The target is a peptidase M41 domain-containing protein from Gammaproteobacteria, possibly just one domain of it: MTIKKEAAFHEAAHAVTAYYSKFHSIVLGIDLEDYGAGEIFVSLSKSKCIENGKPPSAETAKDKEVSKELAVILCSGYVGELIAAETDPSLNPSRSSAGPDYQLAVQNLKAAGLSHKYDFHHDNARTFLESKWDVVNKLAEHLFSVKKESAENIIKFIENA

The starting design is a 63-residue minibinder: DDVDYVVIYFRRRSKPDVDVLADRILESARDARRISIYDPPNDEIVTAKNAEEAAEFLRRLRR

Here is the predicted structure of the unmutated complex.
């Protein structure tokens, strides 16, 4: 399967959004080859939770602020594709490829007792990604070139961008 | 340092990829109490209660 540049922007957007988040971190890296559309792992971060006044436990995943943040991170993949396509018309954003992200966002919002509508979080993701677009773009180009990258190297890339 | 969940997308897999992923989860997400795995053949999200359940699910997909 040919790796699509949209997937690089999708995963880069997730990574940058998680990197700057208050409660979540990138773990296990990014791989564009093995799943046809890319993959990323995001987890609740103990150290970030402590820094931002939340218990460093799995129960914090149900905190309303934490769940809203995760929804923004999950929506950011498709939004990254949209922004990229605004400057490169050859890119073809795919909402259907982001189906799992939006399904998971809905599930996590519902588990926190929140509205399962993701529109607000989608719009917040766009505002954030526009403010960091240079970083997202650089990371996406790097990922498209190397196809696979460790969480440590992704974090270093973002820190030095 | 991480405690909660891992989002994984699946399509077709070689055996080494599934085993490597399961091992990475057991090493890196040992303390997780919720791991969400996307199962592309069934277009479903499966939620495991811990790293051991997630790894077991992944190894069953190897077939």
């Amino acid at each position: 399967m040919t790796i699509k540049k949209e997937a690089a922007f999708h995963e880069a957007a997730h990574a940058v959004t998680a990197y700057y988040s208050k409660f979540h971190s990138i773990v296990l890296g990014i791989d564009l080859e093995d799943y046809g559309a890319g993959e990323i792992f995001v987890s609740l971060s103990k150290s970030k939770c402590i820094e931002n006044g939340k218990p460093p436990s799995a129960e914090t995943a149900k905190d309303k602020e934490v769940s809203k943040e995760l929804a923004v991170i999950l929506c950011s993949g498709y939004v990254g594709e949209l922004i990229a396509a605004e400057t490169d018309p050859s890119l073809n954003p795919s909402r259907s490829s982001a189906g799992p992200d939006y399904q998971l966002a809905v599930q996590n919002l519902k588990a926190a007792g929140l509205s399962h509508k993701y529109d607000f979080h989608h719009d917040n993701a766009r505002t954030f990604l526009e403010s960091k677009w240079d970083v997202v773009n650089k990371l996406a180009e790097h990922l498209f070139s190397v196809k696979k990258e460790s969480a440590e190297n992704i974090i270093k890339f973002i820190e030095n961008a | 340092d991480d405690v909660d969940y891992v989002v994984i997308y699946f399509r077709r897999r070689s055996k080494p990829d599934v085993d490597v992923l399961a091992d990475r989860i057991l090493e890196s997400a040992r303390d997780a109490r919720r791991i969400s795995i996307y199962d592309p053949p069934n277009d479903e999200i499966v939620t495991a209660k811990n790293a051991e359940e997630a790894a077991e699910f992944l190894r069953r997909l190897r077939r």

The site on the target includes a strand running from Phe41 to Ser45, loops bearing Leu28, Tyr35 and Pro56, and helices bearing His14, Leu70, Asp101 and Leu104. Every structure and binding effect described here is inferred by computation, not observed. The starting design, which has no reliable modelled position on the target, is the first running best.

The first mutant changes binder tyrosine 5 to alanine, and its predicted affinity is lower than that of the running best. Neither version docks convincingly, so no contact can explain the drop. Tyr5 stays.

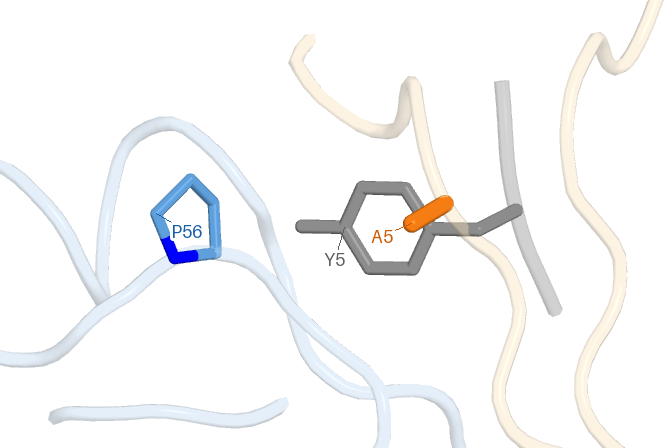
Tyrosine 5 to alanine near target Pro56, with the old binder laid onto the new pose, the old side chain gray, the new one orange and target residues blue. Throughout, dashed lines are the polar contacts of just the one model drawn; some don't hold up in repeat predictions, and the text doesn't count them.

If aspartate 1 to asparagine and tyrosine 9 to lysine are introduced, the predicted verdict is no real change. The binder's charge becomes more positive, but it still finds no settled position. Neither mutation is kept.

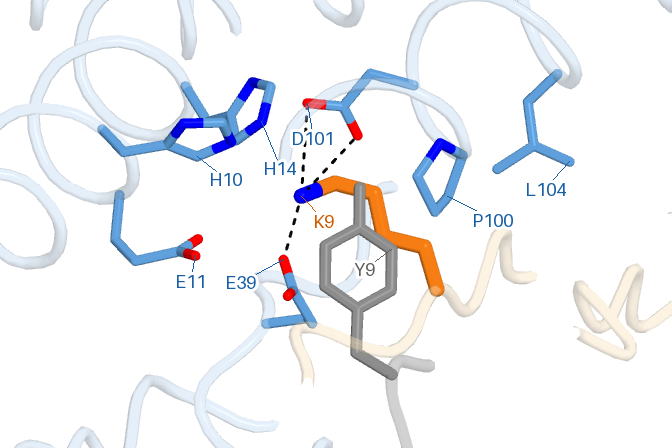
Tyrosine 9 to lysine, with target His14, Pro100 and Asp101.

Changing tyrosine 5 to asparagine and isoleucine 8 to serine has little effect on modelled binding. Both put small polar side chains on the binder's first strand, and the pose remains too uncertain to interpret. The starting design is still the running best.

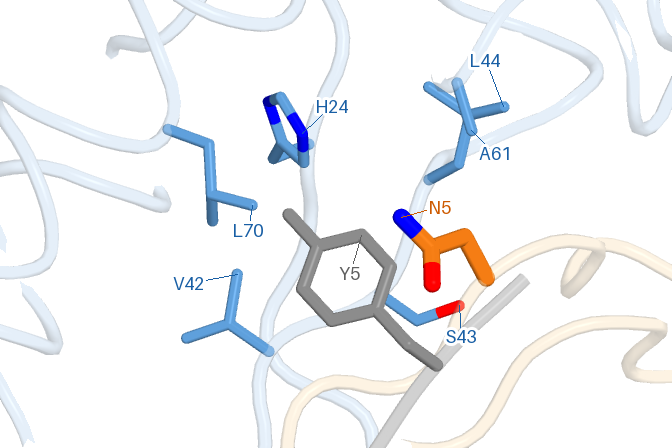
Tyrosine 5 to asparagine, with target His24, Leu44 and Leu70.

With aspartate 4 to leucine, tyrosine 9 to lysine, arginine 33 to glutamine and proline 40 to tyrosine, the binder is expected to bind far more strongly. A well-defined pose appears. Binder Leu4 makes a backbone hydrogen bond with target Leu44, as neighboring strands do in a sheet, and rests against Leu44, Lys46, Pro56 and Ser57. Binder Lys9 forms a salt bridge with target Asp101 and, like binder Tyr40, lies against Pro100. Binder Gln33 hydrogen-bonds to the backbone of target Ala58.

No single mutation can take the credit, and Lys9 was not enough when paired with Asn1. All four are carried forward in the new running best.

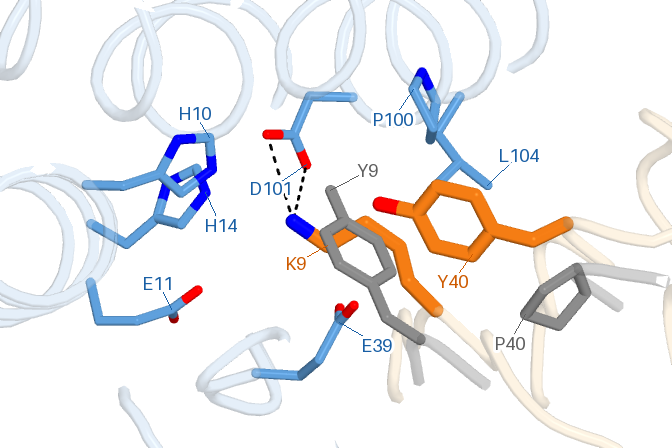
Tyrosine 9 to lysine and proline 40 to tyrosine, with target His14, Pro100 and Asp101.

In silico, leucine 4 to glutamate, aspartate 17 to glutamate and arginine 24 to leucine should lower affinity sharply. Binder Glu4 only grazes target Leu44, losing the backbone bond and the packing, and nearby binder Asp2 loses its hydrogen bonds to target Ser45 and Ser47. Binder Glu17 leaves target Tyr35, while binder Leu24 still touches target Leu28. New salt bridges elsewhere do not compensate. A charge probably suits the partly hydrophobic surroundings of position 4 poorly, though this is not tested alone. The mutant is dropped.

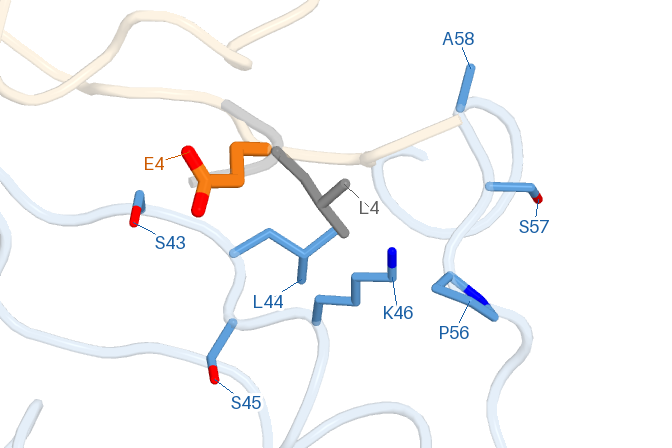
Leucine 4 to glutamate, with target Leu44, Lys46 and Pro56.

After valine 18 to arginine, the modelled interface is plausibly more stable. Neither side chain, on the binder's helix, keeps contact with the target. Elsewhere, binder Arg13 gains a salt bridge with target Asp34 and binder Ser28 leaves target Leu28. The benefit may therefore be indirect, through charge or a small shift in pose. Arg18 joins the running best.

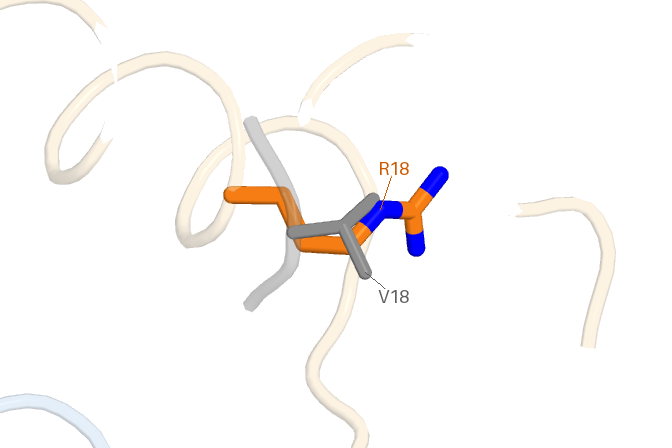
Valine 18 to arginine, with no target residue close enough to draw.

For aspartate 2 to histidine, tyrosine 5 to phenylalanine, arginine 11 to tryptophan and arginine 24 to glutamine, predicted affinity is far lower. Binder Asp2 had hydrogen-bonded along target Ser45, Lys46 and Ser47, a stretch that His2 merely brushes. Binder Phe5 loses the tyrosine's hydrogen bond to target His24, its packing and even its backbone bond to Leu44. Binder Trp11 leaves target Tyr35 and Gly36, and binder Gln24 lacks the arginine's bond to the backbone of target Leu28. The strand seems to have slipped, with no one mutation identifiable as the cause, and none is kept.

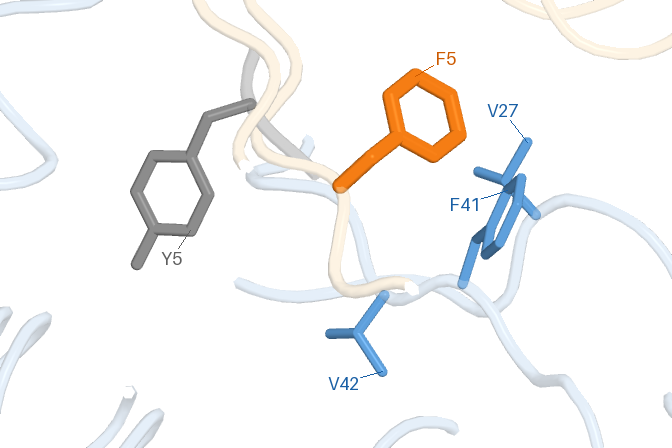
Tyrosine 5 to phenylalanine, with the old binder laid onto the new pose and target Val27, Phe41 and Val42.

If valine 7 to glutamate, isoleucine 8 to leucine, phenylalanine 10 to tyrosine and arginine 13 to lysine are introduced, the computed verdict is severe impairment. Contacts at binder positions 8, 10 and 13 hardly change. Binder Glu7 keeps the backbone bond to target Val42, but trades packing on Leu104 for contact with Leu70 and a hydrogen bond to Asn108. Burying a carboxylate among leucines means stripping away its water, which makes Glu7 the likeliest culprit. The running best stands.

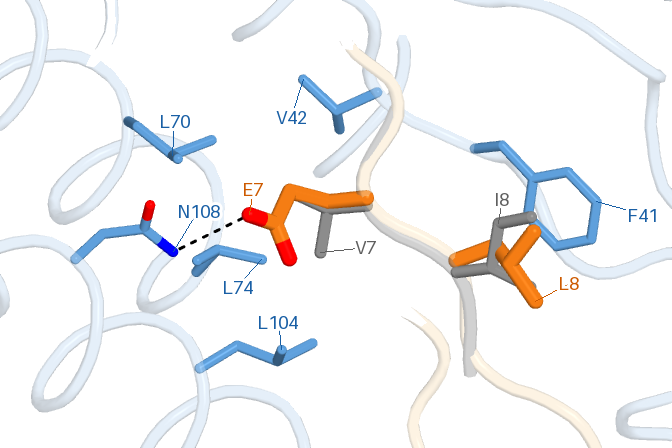
Valine 7 to glutamate and isoleucine 8 to leucine, with target Phe41, Val42, Leu70 and Leu104.

Together, valine 7 to threonine, alanine 29 to methionine, arginine 34 to glutamate and serine 36 to isoleucine greatly impair predicted binding. Binder Thr7 keeps the valine's contacts but brings a hydroxyl to a hydrophobic spot by target Leu104, which may be costly. Binder Met29 gains packing on target Leu28 and Phe41, Glu34 makes no lasting contact, and Ile36 only skims target Leu104. The contacts alone do not explain so large a loss. All four are discarded.

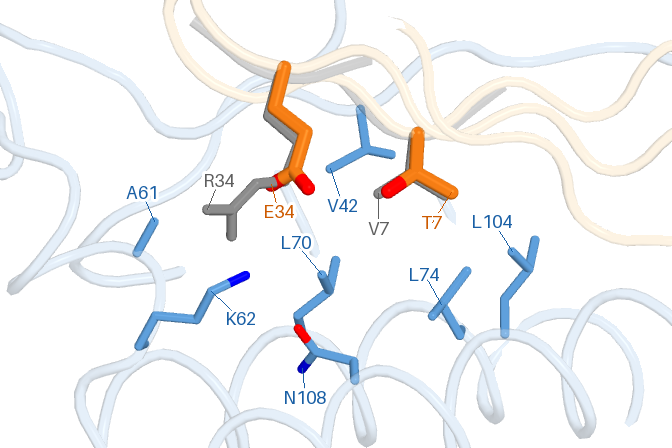
Valine 7 to threonine and arginine 34 to glutamate, with target Val42, Lys62 and Leu104.

With arginine 34 to glutamate alone, the binder is expected to bind less strongly. Binder Arg34 sits near target Lys62, so reversing its charge might seem helpful, but the glutamate forms no salt bridge, and binder Lys9 loses a hydrogen bond to target His14. The local contacts offer no clear reason. This mutation may account for part of the previous loss, and Arg34 stays.

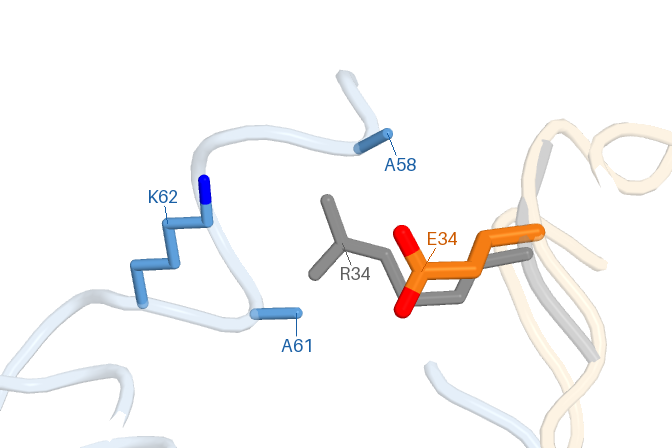
Arginine 34 to glutamate, with target Ala58, Ala61 and Lys62.

In silico, valine 6 to alanine, isoleucine 8 to leucine and phenylalanine 10 to valine should raise affinity. Binder Val6 touched target Val27, whereas Ala6 lies against Phe41 and Ser43, and binder Val3 takes up the Val27 contact. Binder Leu8 stays on target Phe41, and position 10 remains peripheral. Smaller side chains may let the strand seat more closely, outweighing the loss of binder Lys9's bond to target His14 and binder Arg13's bridge to target Asp34. All three enter the running best.

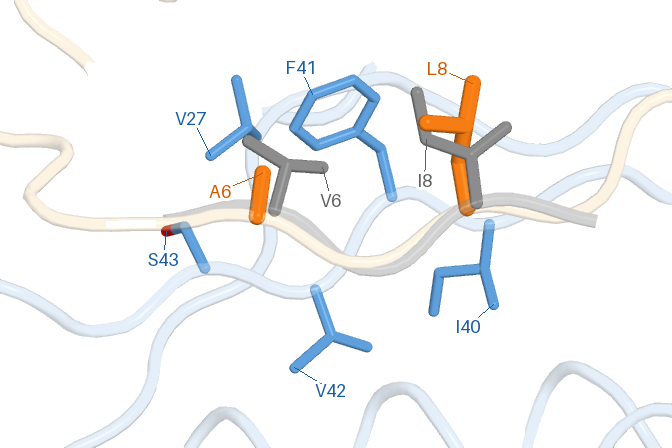
Valine 6 to alanine and isoleucine 8 to leucine, with target Val27, Phe41 and Ser43.

After tyrosine 5 to alanine, now in a docked binder, the modelled interface is plausibly as stable as before. The tyrosine hydrogen-bonds to target His24 and packs against His24, Leu44, Ala58, Ala61 and Leu70. Alanine retains only the backbone bond and packing with Leu44. A side chain can evidently touch a great deal yet add little, and the same mutation can fare differently in different backgrounds. With no gain, Tyr5 remains.

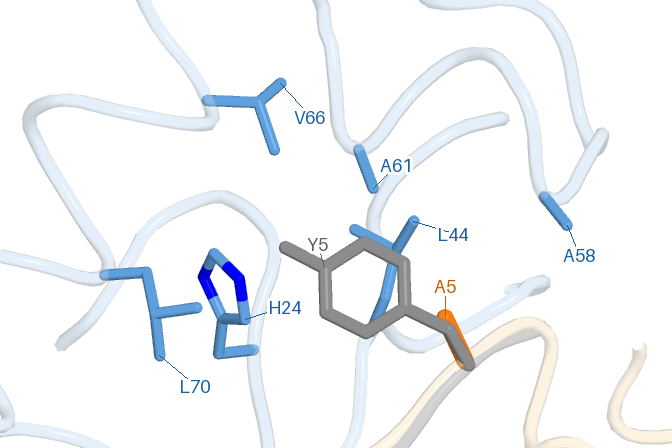
Tyrosine 5 to alanine, with target His24, Leu44, Ala61 and Leu70.

For leucine 4 to phenylalanine, leucine 8 to methionine and lysine 9 to arginine, predicted affinity is far lower. Binder Phe4 still packs on the target but lacks the backbone bond to Leu44, and binder Tyr5 leaves target His24. Binder Met8 stays on target Phe41. Binder Arg9 keeps the bridge to target Asp101 and adds bonds to His10, Glu11 and Gly38. Those additions do not rescue the mutant, perhaps because the bulkier ring at position 4 disturbs strand pairing. It is set aside.

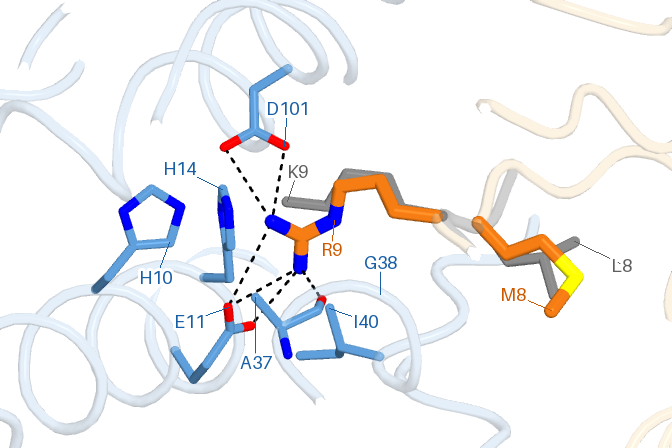
Lysine 9 to arginine and leucine 8 to methionine, with target His10, Glu11 and Asp101.

If leucine 8 to glycine and alanine 29 to methionine are introduced, the predicted verdict is improvement. Binder Gly8 gives up the leucine's packing on target Phe41, while binder Met29 extends the alanine's Phe41 contact to Val27 and Leu28. Binder Ile37 also reaches Phe41, and binder Val7 gains target Leu74. Met29 appeared earlier in a mutant that fared badly, so context matters: removing the side chain at position 8 may make room for this packing. Both are carried forward.

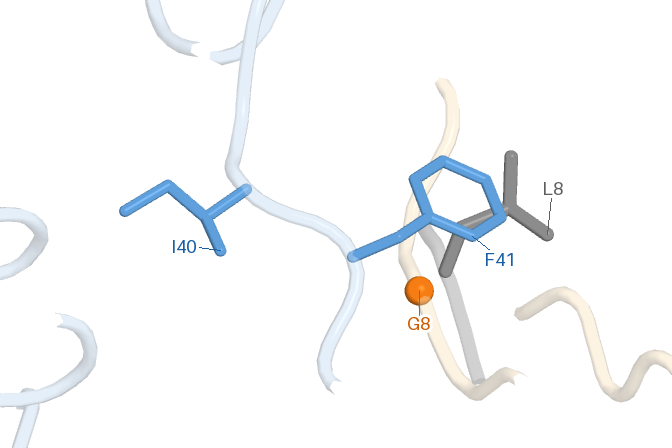
Leucine 8 to glycine, with target Ile40 and Phe41.

Introduced into this binder, tyrosine 5 to glutamate leaves computed binding essentially unchanged. Contacts with target His24, Ala61 and Leu70 vanish, while the backbone bond and packing with Leu44 persist. Even a charge is tolerated here, but the running best keeps its tyrosine.

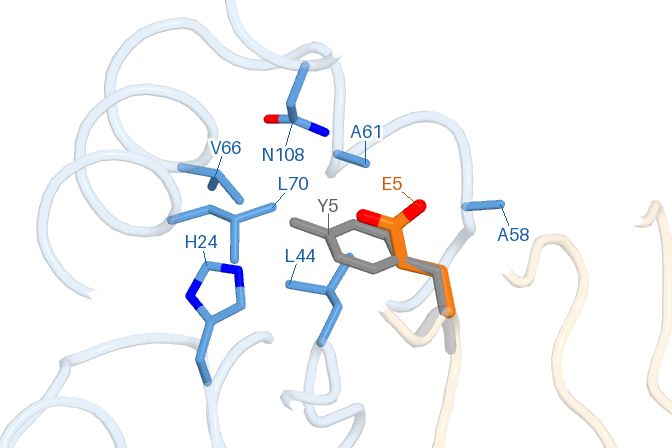
Tyrosine 5 to glutamate, with target His24, Leu44 and Leu70.

With tyrosine 5 to glycine, the binder is expected to bind about as strongly. Only the backbone bond to target Leu44 survives at this position, and binder Val7 loses touch with target Leu74. Alanine, glutamate and glycine all preserve that bond, whereas the phenylalanine-containing mutant lost it, suggesting that the backbone matters more here than the side chain. The mutation is not adopted.

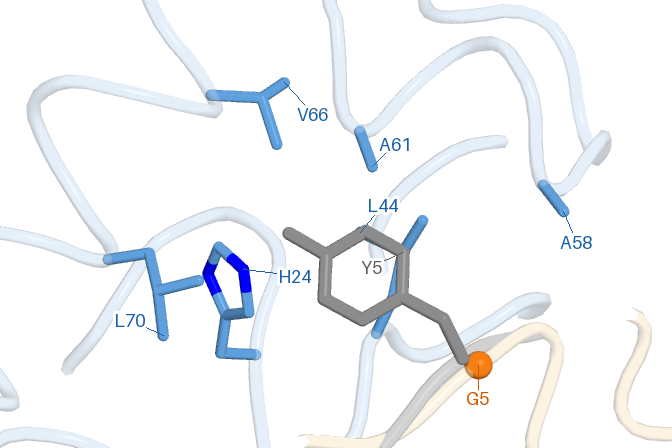
Tyrosine 5 to glycine, with target His24, Leu44 and Leu70.

The overall best is thus the mutant that added Gly8 and Met29, with a confidently modelled interface and far stronger predicted binding than the start: DDVLYAVGKVRRRSKPDRDVLADRILESMRDAQRISIYDYPNDEIVTAKNAEEAAEFLRRLRR

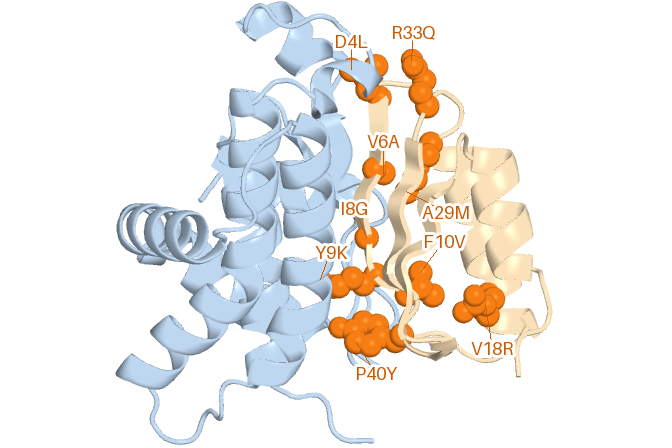
The final complex, with the target pale blue, the binder pale orange and the side chains that differ from the start as orange spheres.

For this target, the predictions favor a binder strand paired with the target's own, through backbone bonds from positions 4 and 5 to Leu44 and from position 7 to Val42. Binder Asp2 holds one end at target Ser45 to Ser47, and binder Lys9 holds the other at target Asp101. Between them, the favored side chains are leucine at 4, a hydrophobic valine at 7 facing target Leu74 and Leu104, and small residues at 6 and 8, while position 5 is permissive. Around the strand, binder Met29 and Ile37 cover target Phe41, and binder Tyr38, Tyr40 and Ile45 cover the helix from Pro100 to Gln107. Arginine at 18 is favored despite making no steady contact.

The predictions disfavor glutamate at 34 and, on the weaker evidence of combined mutations, charged or aromatic residues at 4 and polar ones at 7. Above all, they argue against gaining extra salt bridges at the expense of strand pairing.